# Side-chain requirements of a minibinder against a bacterial DNA repair methyltransferase

A site built from strand surfaces, loops and short stretches of helix poses a mixed chemical problem: a binder must cover aromatic rings and prolines while accommodating the lysines, serines and backbone groups among them. The bacterial methylated-DNA--[protein]-cysteine S-methyltransferase presented such a site to an 80-residue minibinder. All structures and binding effects described here came from prediction rather than measurement.

Target sequence: MIKNKIFYLQILNRTLEVRGEWENGFLIRIKLDFANETESWAFSPLAQKLRKILEGKLNRSSIPFKLRGTAFQKMVWDATARIPFGGLRSYSEIASEVGCSSPRAVGQALKSNPLPIIIPCHRVIGKGGSLVGFSCGLEIKALLLQLEKNE

Starting binder sequence: SIEEVVRALAAQPEFNRRRLTEALVELAARGIEAVVEFRREQRRALRGNPERLRQTDDQILLFLEAQFEPEEIREALRSQ

A model of the two together, with the target as the first chain:
């Protein structure tokens, strides 16, 4: 049984609409968008956990999720998941870590990330700090990075 | 029965998120009241193990959000 649930996540002065897709009690997809209007729902265990995971205060295993993708995608996502809060990596650094000669292929794998925040693909940036290859749009990537600079 | 599931999960040597989630899926087929009753029984069964209680309760609350609507959850938890 697949269920889609919407909740809200406050990041700095902005509110994100979070659409979580659940399959048999396991989270399989997250989509982030900017919210036009916000519903204040104090009871959102997922929102609370996602914020703590983003900040490195909670292990991502605290959310039951399933990660589906090619072997290469999973290698890239696993390497990305090791980047700490406030940390950054280049596409080339991720490529080297997974034994791949193509930073472009890494970028494509990160663009297809089904679980942003849980897999912190926003922490992978281009040379010189350029923002490319984010599954939920570059403005949200910039917002998440801004949060992490404000530590 | 709910009590049998509670006992089996509590008897495990360590917290098992996967097995708890699978049990919750089965219980949810009976409706939110079965999940809330299970939560009450788990809180009782795990009173002597606060870390396991916290982990279990956190997972149940996350599951409720994943599977049921906010108003439904609010009403079901208020009656408990």
């Amino acid at each position: 049984m697949i269920k889609n649930k919407i909740f809200y996540l406050q990041i700095l002065n902005r509110t994100l609409e979070v659409r979580g897709e659940w399959e048999n009690g396991f989270l399989i997809r997250i989509k982030l968008d900017f919210a036009n209007e916000t519903e204040s729902w104090a009871f959102s265990p997922l929102a609370q956990k996602l914020r703590k995971i983003l900040e490195g205060k909670l292990n991502r295993s605290s959310i039951p999720f399933k990660l589906r993708g090619t072997a290469f995608q999973k290698m890239v996502w696993d390497a990305t998941a090791r980047i700490p809060f406030g940390g950054l990596r280049s596409y080339s650094e991720i490529a080297s870590e997974v034994g791949c000669s193509s930073p472009r292929a890494v970028g494509q794998a990160l663009k297809s990330n089904p679980l942003p925040i849980i897999i912190p693909c926003h922490r992978v940036i281009g040379k010189g700090g350029s923002l490319v290859g984010f599954s939920c749009g570059l403005e949200i990537k910039a917002l998440l990075l801004q949060l992490e600079k404000n530590e | 029965s709910i009590e049998e599931v509670v006992r089996a999960l509590a008897a495990q040597p360590e917290f098992n998120r996967r097995r708890l989630t699978e049990a919750l899926v089965e219980l949810a087929a009976r409706g939110i009241e079965a999940v809330v009753e299970f939560r009450r029984e788990q809180r009782r069964a795990l009173r002597g193990n606060p870390e396991r209680l916290r982990q279990t309760d956190d997972q149940i609350l996350l599951f409720l959000e994943a599977q049921f609507e906010p108003e439904e959850i609010r009403e079901a938890l208020r009656s408990q």

In the starting model, binder helix 2 lay against target N24, G25, F26, S61 and S62. Helix 4 met a patch including target W22, S44, P45 and L46, and the following loop reached target K5. Each candidate was made from, and compared with, the best design up to that point, termed the reference.

## The end of helix 4 and its loop

The first candidate combined F68→T and E69→R. Binder F68 had hydrogen-bonded to target K5 through its backbone, and E69 had formed a salt bridge with the same lysine. The predicted result was a large loss of binding relative to the reference. No reliable complex emerged, so the effects of removing the ring and reversing the charge could not be separated.

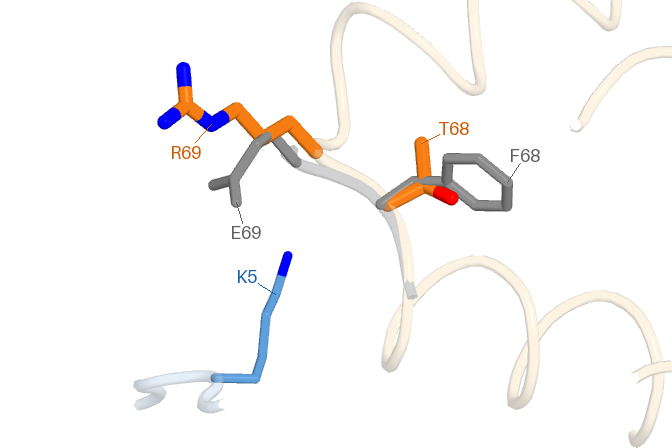
F68→T and E69→R near target K5, with old side chains in gray, new ones in orange and target residues in blue. The close-ups each come from a single predicted structure, whose polar contacts are dashed; the text follows the consensus of the predictions, so the two can differ.

The same partners of target K5 were next changed by F68→L and E69→P. Predicted binding went down sharply. The binder could not be placed with confidence; proline may have distorted the loop, although the missing phenylalanine could equally have been responsible.

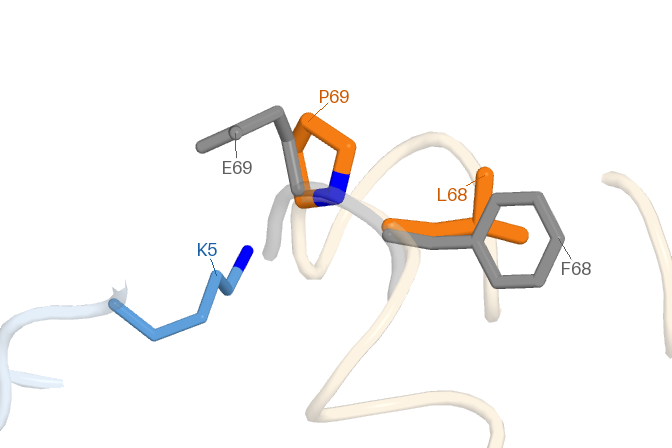
F68→L and E69→P beside target K5.

A66→Y, at an alanine resting on target W22, was paired with F68→D in the loop bonded to target K5. The pair was predicted to be highly detrimental to binding. Its bound geometry was uncertain, leaving both crowding by tyrosine and disturbance of the loop as possible causes.

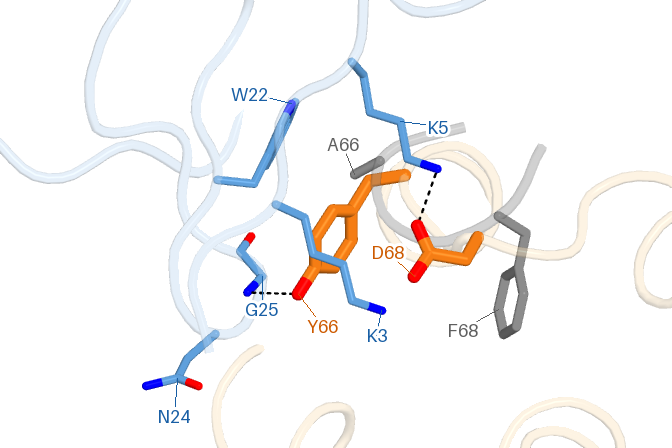
A66→Y and F68→D with target K3, K5, W22, N24 and G25.

Another candidate joined L27→I, at a helix 2 position without persistent target contact, to A66→G, which removed the methyl group lying against target W22. The modelled complex suggested tighter binding, and this became the reference. I27 still made no stable contact, G66 only grazed target K3, K5 and W22, and binder Q67 lost its packing against K3. These contacts did not explain the gain, and neither replacement could be credited alone.

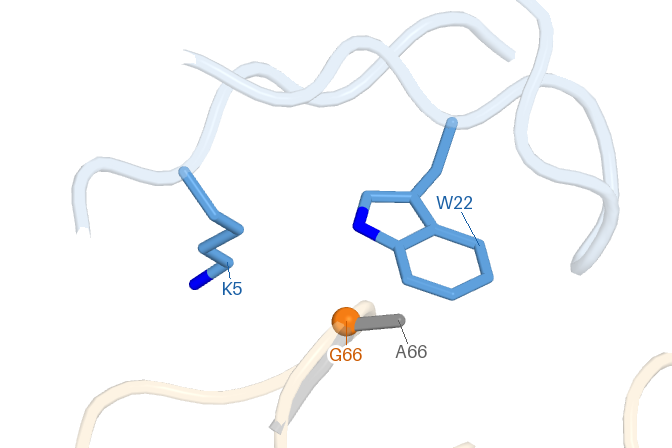
A66→G beside target K5 and W22.

## Helix 2 across the target surface

R17→E and T21→F were introduced together. R17 had hydrogen-bonded to the backbone of target S61 and S62 and lain against both and P64, while T21 touched target G25, F26 and P64. The binder then formed a weaker predicted interaction than the reference. F21 kept the threonine's partners, but E17 scarcely reached the serines, and binder R18 and E22 left target F26. New hydrogen bonds from binder Q59 to target K49 and from the binder Q67 backbone to target K3 apparently did not offset the looser seating of helix 2.

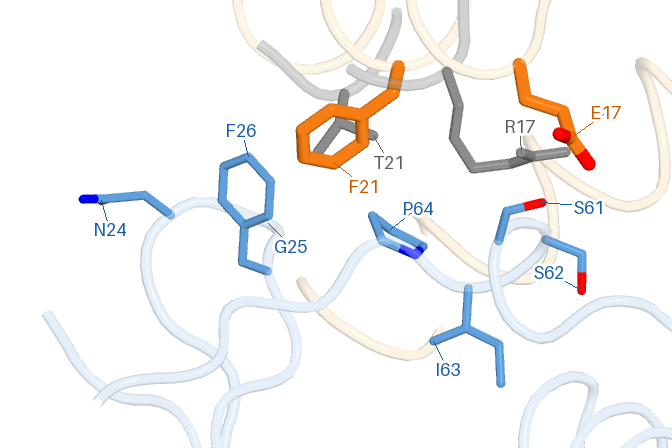
R17→E and T21→F among target G25, F26, S61, S62 and P64.

## The contacts with target S44 and K5

E65→D was combined with F68→G, at the position bonded to target K5. Binder E65 had nestled against target S44, P45 and L46, hydrogen-bonding to S44 and the L46 backbone. The computed outcome was strongly negative for binding. No dependable pose was found; aspartate's shorter reach and glycine's flexibility were both plausible liabilities.

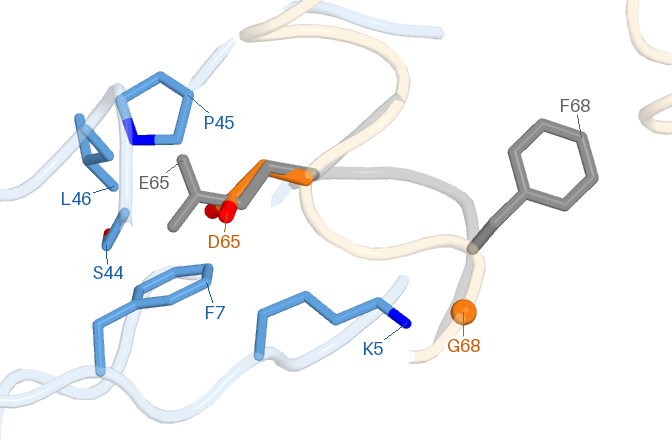
E65→D and F68→G, laid onto the earlier design's pose, with target K5, S44, P45 and L46.

E65→I changed only the glutamate bonded to target S44 and L46. When binding was modelled, the result was a large loss. The complex was poorly defined, probably in part because isoleucine cannot accept the hydrogen bonds offered at the start of the target helix.

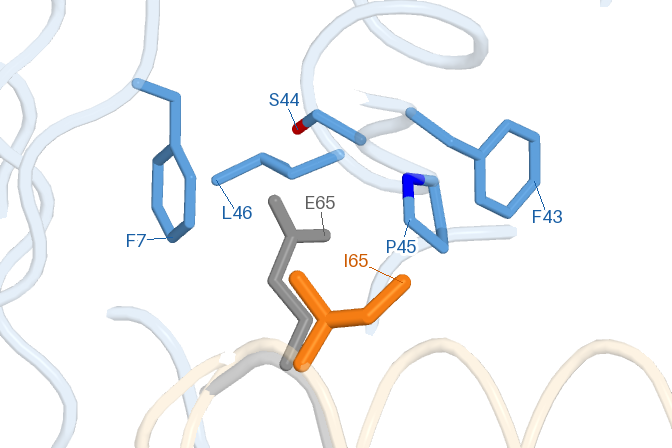
E65→I, laid onto the earlier design's pose, near target S44, P45 and L46.

F68→D was then examined alone, again at the residue whose backbone engaged target K5. Expected binding fell steeply, and no convincing pose remained. Because aspartate has the same backbone groups, the side chain seemed to matter indirectly, perhaps by supporting the loop's shape.

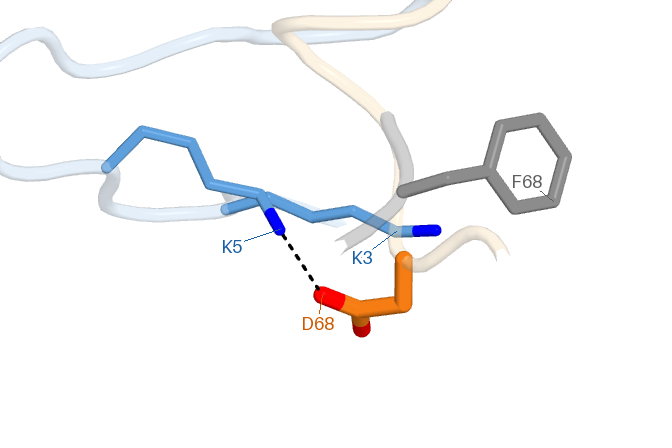
F68→D near target K3 and K5.

## The contacts with target F26 and K5

R18→A shortened a binder arginine that lay on target F26, close to the like charge of target K66. The replacement was predicted to be roughly neutral for binding and was not retained. Alanine still touched F26, suggesting that this contact did not require a long side chain.

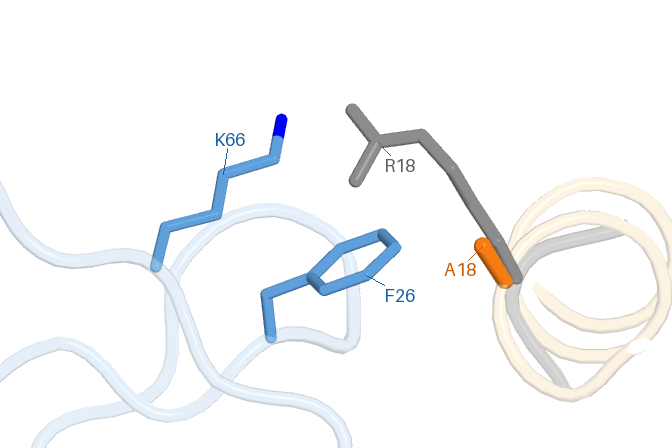
R18→A with target F26 and K66.

F68→N placed a neutral amide at the loop position bonded to target K5. The model suggested looser binding than for the reference. N68 preserved the backbone hydrogen bond, and the binder Q67 backbone gained one to target K3, so the contacts did not account for the decline. An indirect role for the phenylalanine remained plausible.

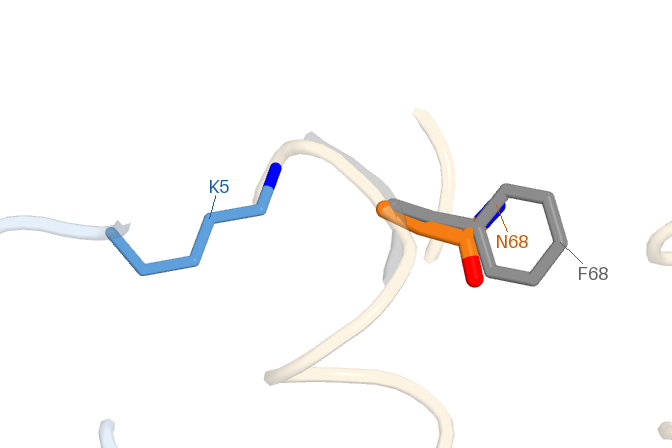
F68→N beside target K5.

## Helix 2 at target N24 and P64

V25→T exchanged a methyl group for a hydroxyl where the binder rested against target N24. Carrying it, the binder formed a stronger predicted interaction, and the candidate became the reference. T25 kept the packing and added a hydrogen bond to the N24 backbone. Threonine probably suited this position because it supplied a polar partner with almost no change of shape.

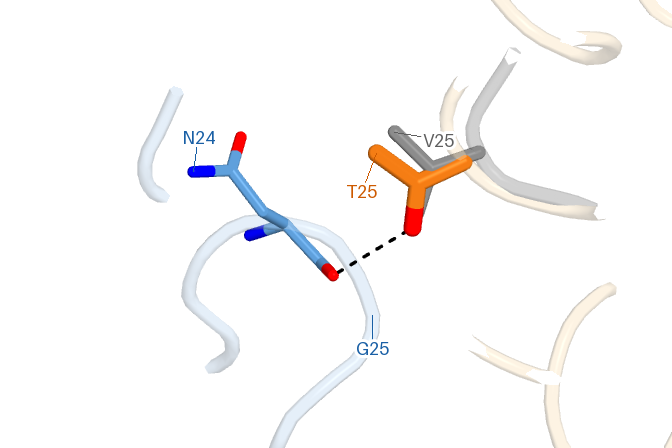
V25→T beside target N24 and G25.

R17→V replaced the arginine that bonded to the backbone of target S61 and S62 and also touched P64. The computed outcome was positive for binding, and the replacement was carried forward. V17 gave up the hydrogen bonds but lay against S62 and P64. A compact nonpolar group may have covered the proline without the cost of ordering and desolvating a flexible, charged side chain.

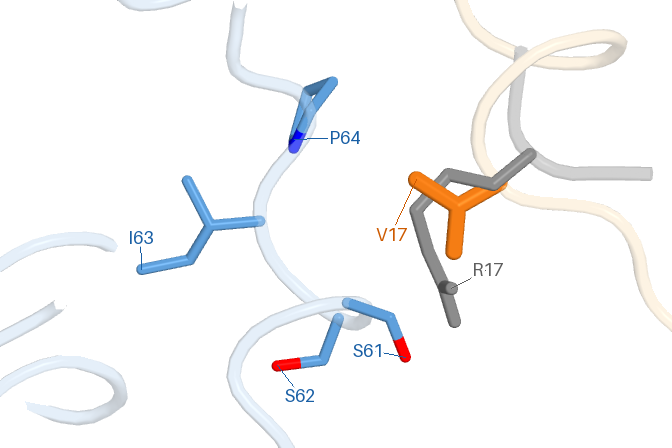
R17→V with target S61, S62, I63 and P64.

## The binder's interface glutamates

E69→K reversed the charge of the residue salt-bridged to target K5. Predicted binding stayed about the same, and the reference was kept. K69 only brushed K5, while binder R18 gained a hydrogen bond to the backbone of target F65. Either the salt bridge contributed little or the new bond compensated for it.

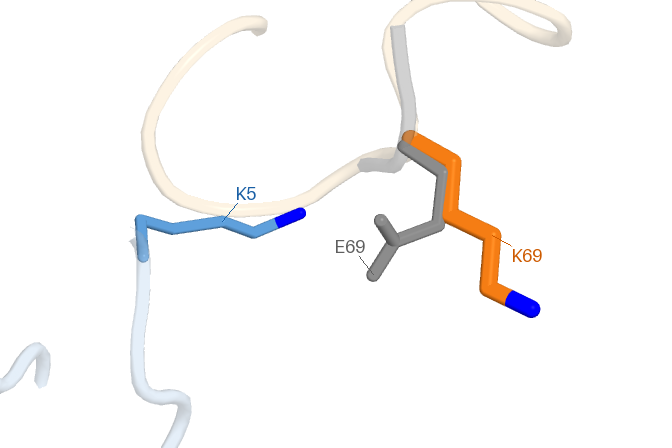
E69→K beside target K5.

E65→F put an aromatic ring in place of the carboxylate bonded to target S44 and L46. The result was a predicted loss of binding. The ring settled against target F43 and P45, and binder R18 again bonded to the target backbone, but the glutamate's hydrogen bonds disappeared, as did the bond from binder F68 to target K5. Nonpolar packing appeared to be an incomplete substitute.

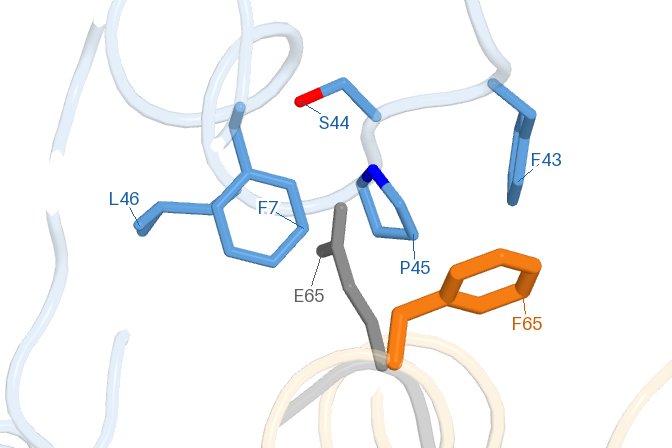
E65→F among target F43, S44, P45 and L46.

## The interface margin and helix 3

L61→Y enlarged a binder residue in marginal contact with target P45. It was predicted to be about neutral for binding and was not adopted. Tyrosine likewise only skimmed P45, so its added bulk seemingly found no useful surface.

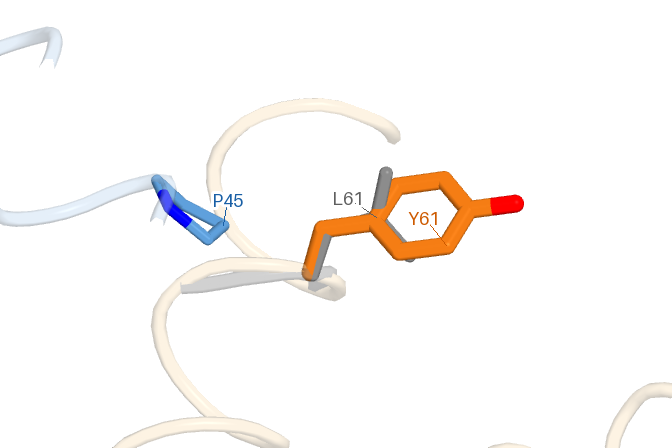
L61→Y near target P45.

In binder helix 3, L46→F altered a residue with no sustained target contact. The modelled complex suggested essentially unchanged binding, and the reference stood. Phenylalanine did not engage the target either, consistent with a position outside the interface.

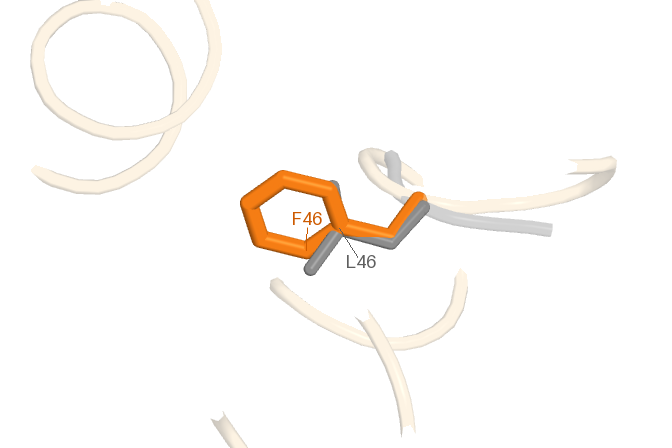
Binder L46→F, with no target residue close enough to be drawn.

## The binding face of helix 4

L61→V, at the edge of target P45, was combined with E65→Q, at the hydrogen-bonding partner of target S44 and L46. The predicted interaction was much weaker than that of the reference. V61 remained marginal, Q65 touched P45 without the glutamate's hydrogen bonds, and binder L62 lost contact with target P64. This pointed to a need for the carboxylate itself, although a contribution from valine could not be excluded.

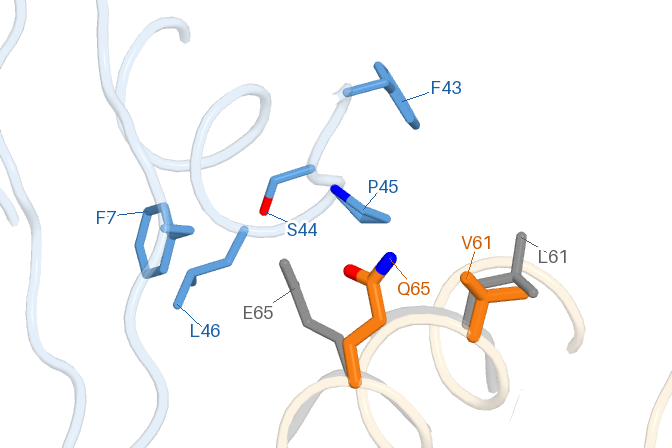
L61→V and E65→Q near target S44, P45 and L46.

F63→Q and E65→I replaced, respectively, a ring lying on target G25 and the glutamate bonded to target S44 and L46. The computed effect on binding was strongly negative, with no trustworthy arrangement of the complex. Since E65→I alone had behaved similarly, little could be inferred about position 63.

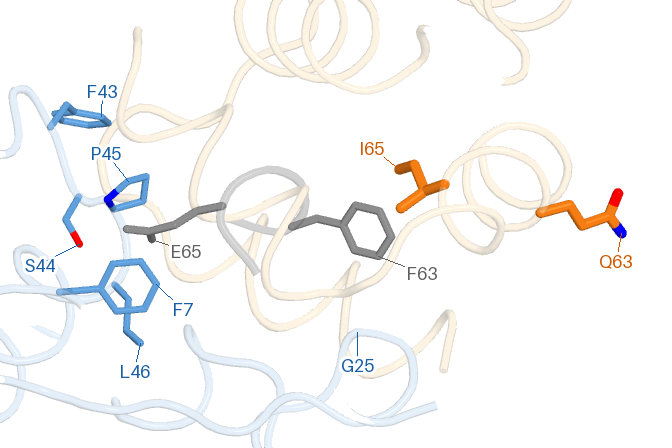
F63→Q and E65→I, laid onto the earlier design's pose, with target G25, S44, P45 and L46.

Q59→H was paired with E65→L. Binder Q59 had hydrogen-bonded to the backbone of target S62, and E65 to target S44 and L46. Modelling returned a large loss of binding. The binder's placement was unresolved; removal of the carboxylate was a likely cause, but the histidine's effect was not isolated.

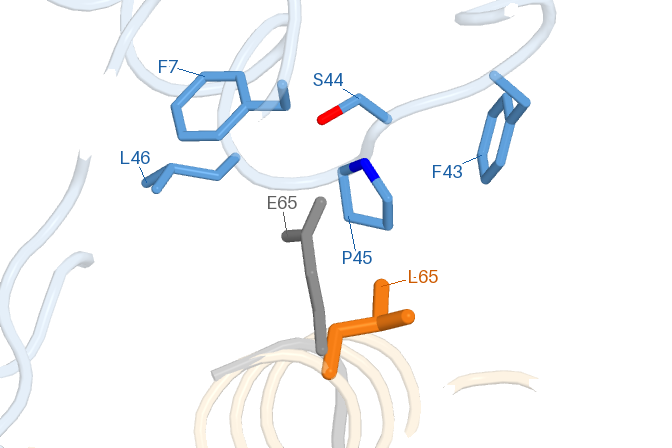
E65→L near target S44, P45 and L46.

## The interface as a whole

The best design carried R17→V, V25→T, L27→I and A66→G. It was predicted to bind far better than the starting binder, and its interface was modelled with confidence.

Final binder sequence: SIEEVVRALAAQPEFNVRRLTEALTEIAARGIEAVVEFRREQRRALRGNPERLRQTDDQILLFLEGQFEPEEIREALRSQ

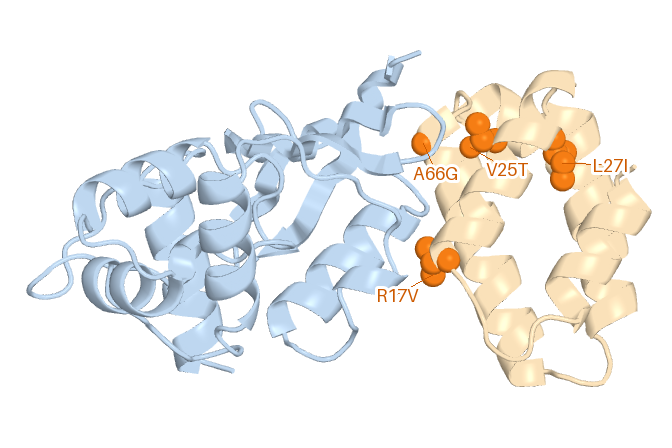
The final complex, with the target in pale blue, the binder in pale orange and side chains that differ from the start as orange spheres.

The predictions most clearly favored glutamate at binder position 65, hydrogen-bonded to target S44 and the L46 backbone, and phenylalanine at 68, in the loop beside target K5. Around these, binder L62 covered target W22, P45, L46, K49 and P64, while binder F63, Q59 and P70 met target G25, S62 and W41, respectively. None of these surrounding residues was varied alone, so their importance rested on the modelled contacts.

On helix 2, the predictions favored a compact nonpolar residue at 17, against target P64, and threonine at 25, bonded to the target N24 backbone. Isoleucine at 27 and glycine at 66 were supported only as a pair, and binder positions 18, 46, 61 and 69 each tolerated the replacement tested alone. The models argued against combining an acid at 17 with a bulky ring at 21 and, most consistently, against giving up the binder's E65 or F68.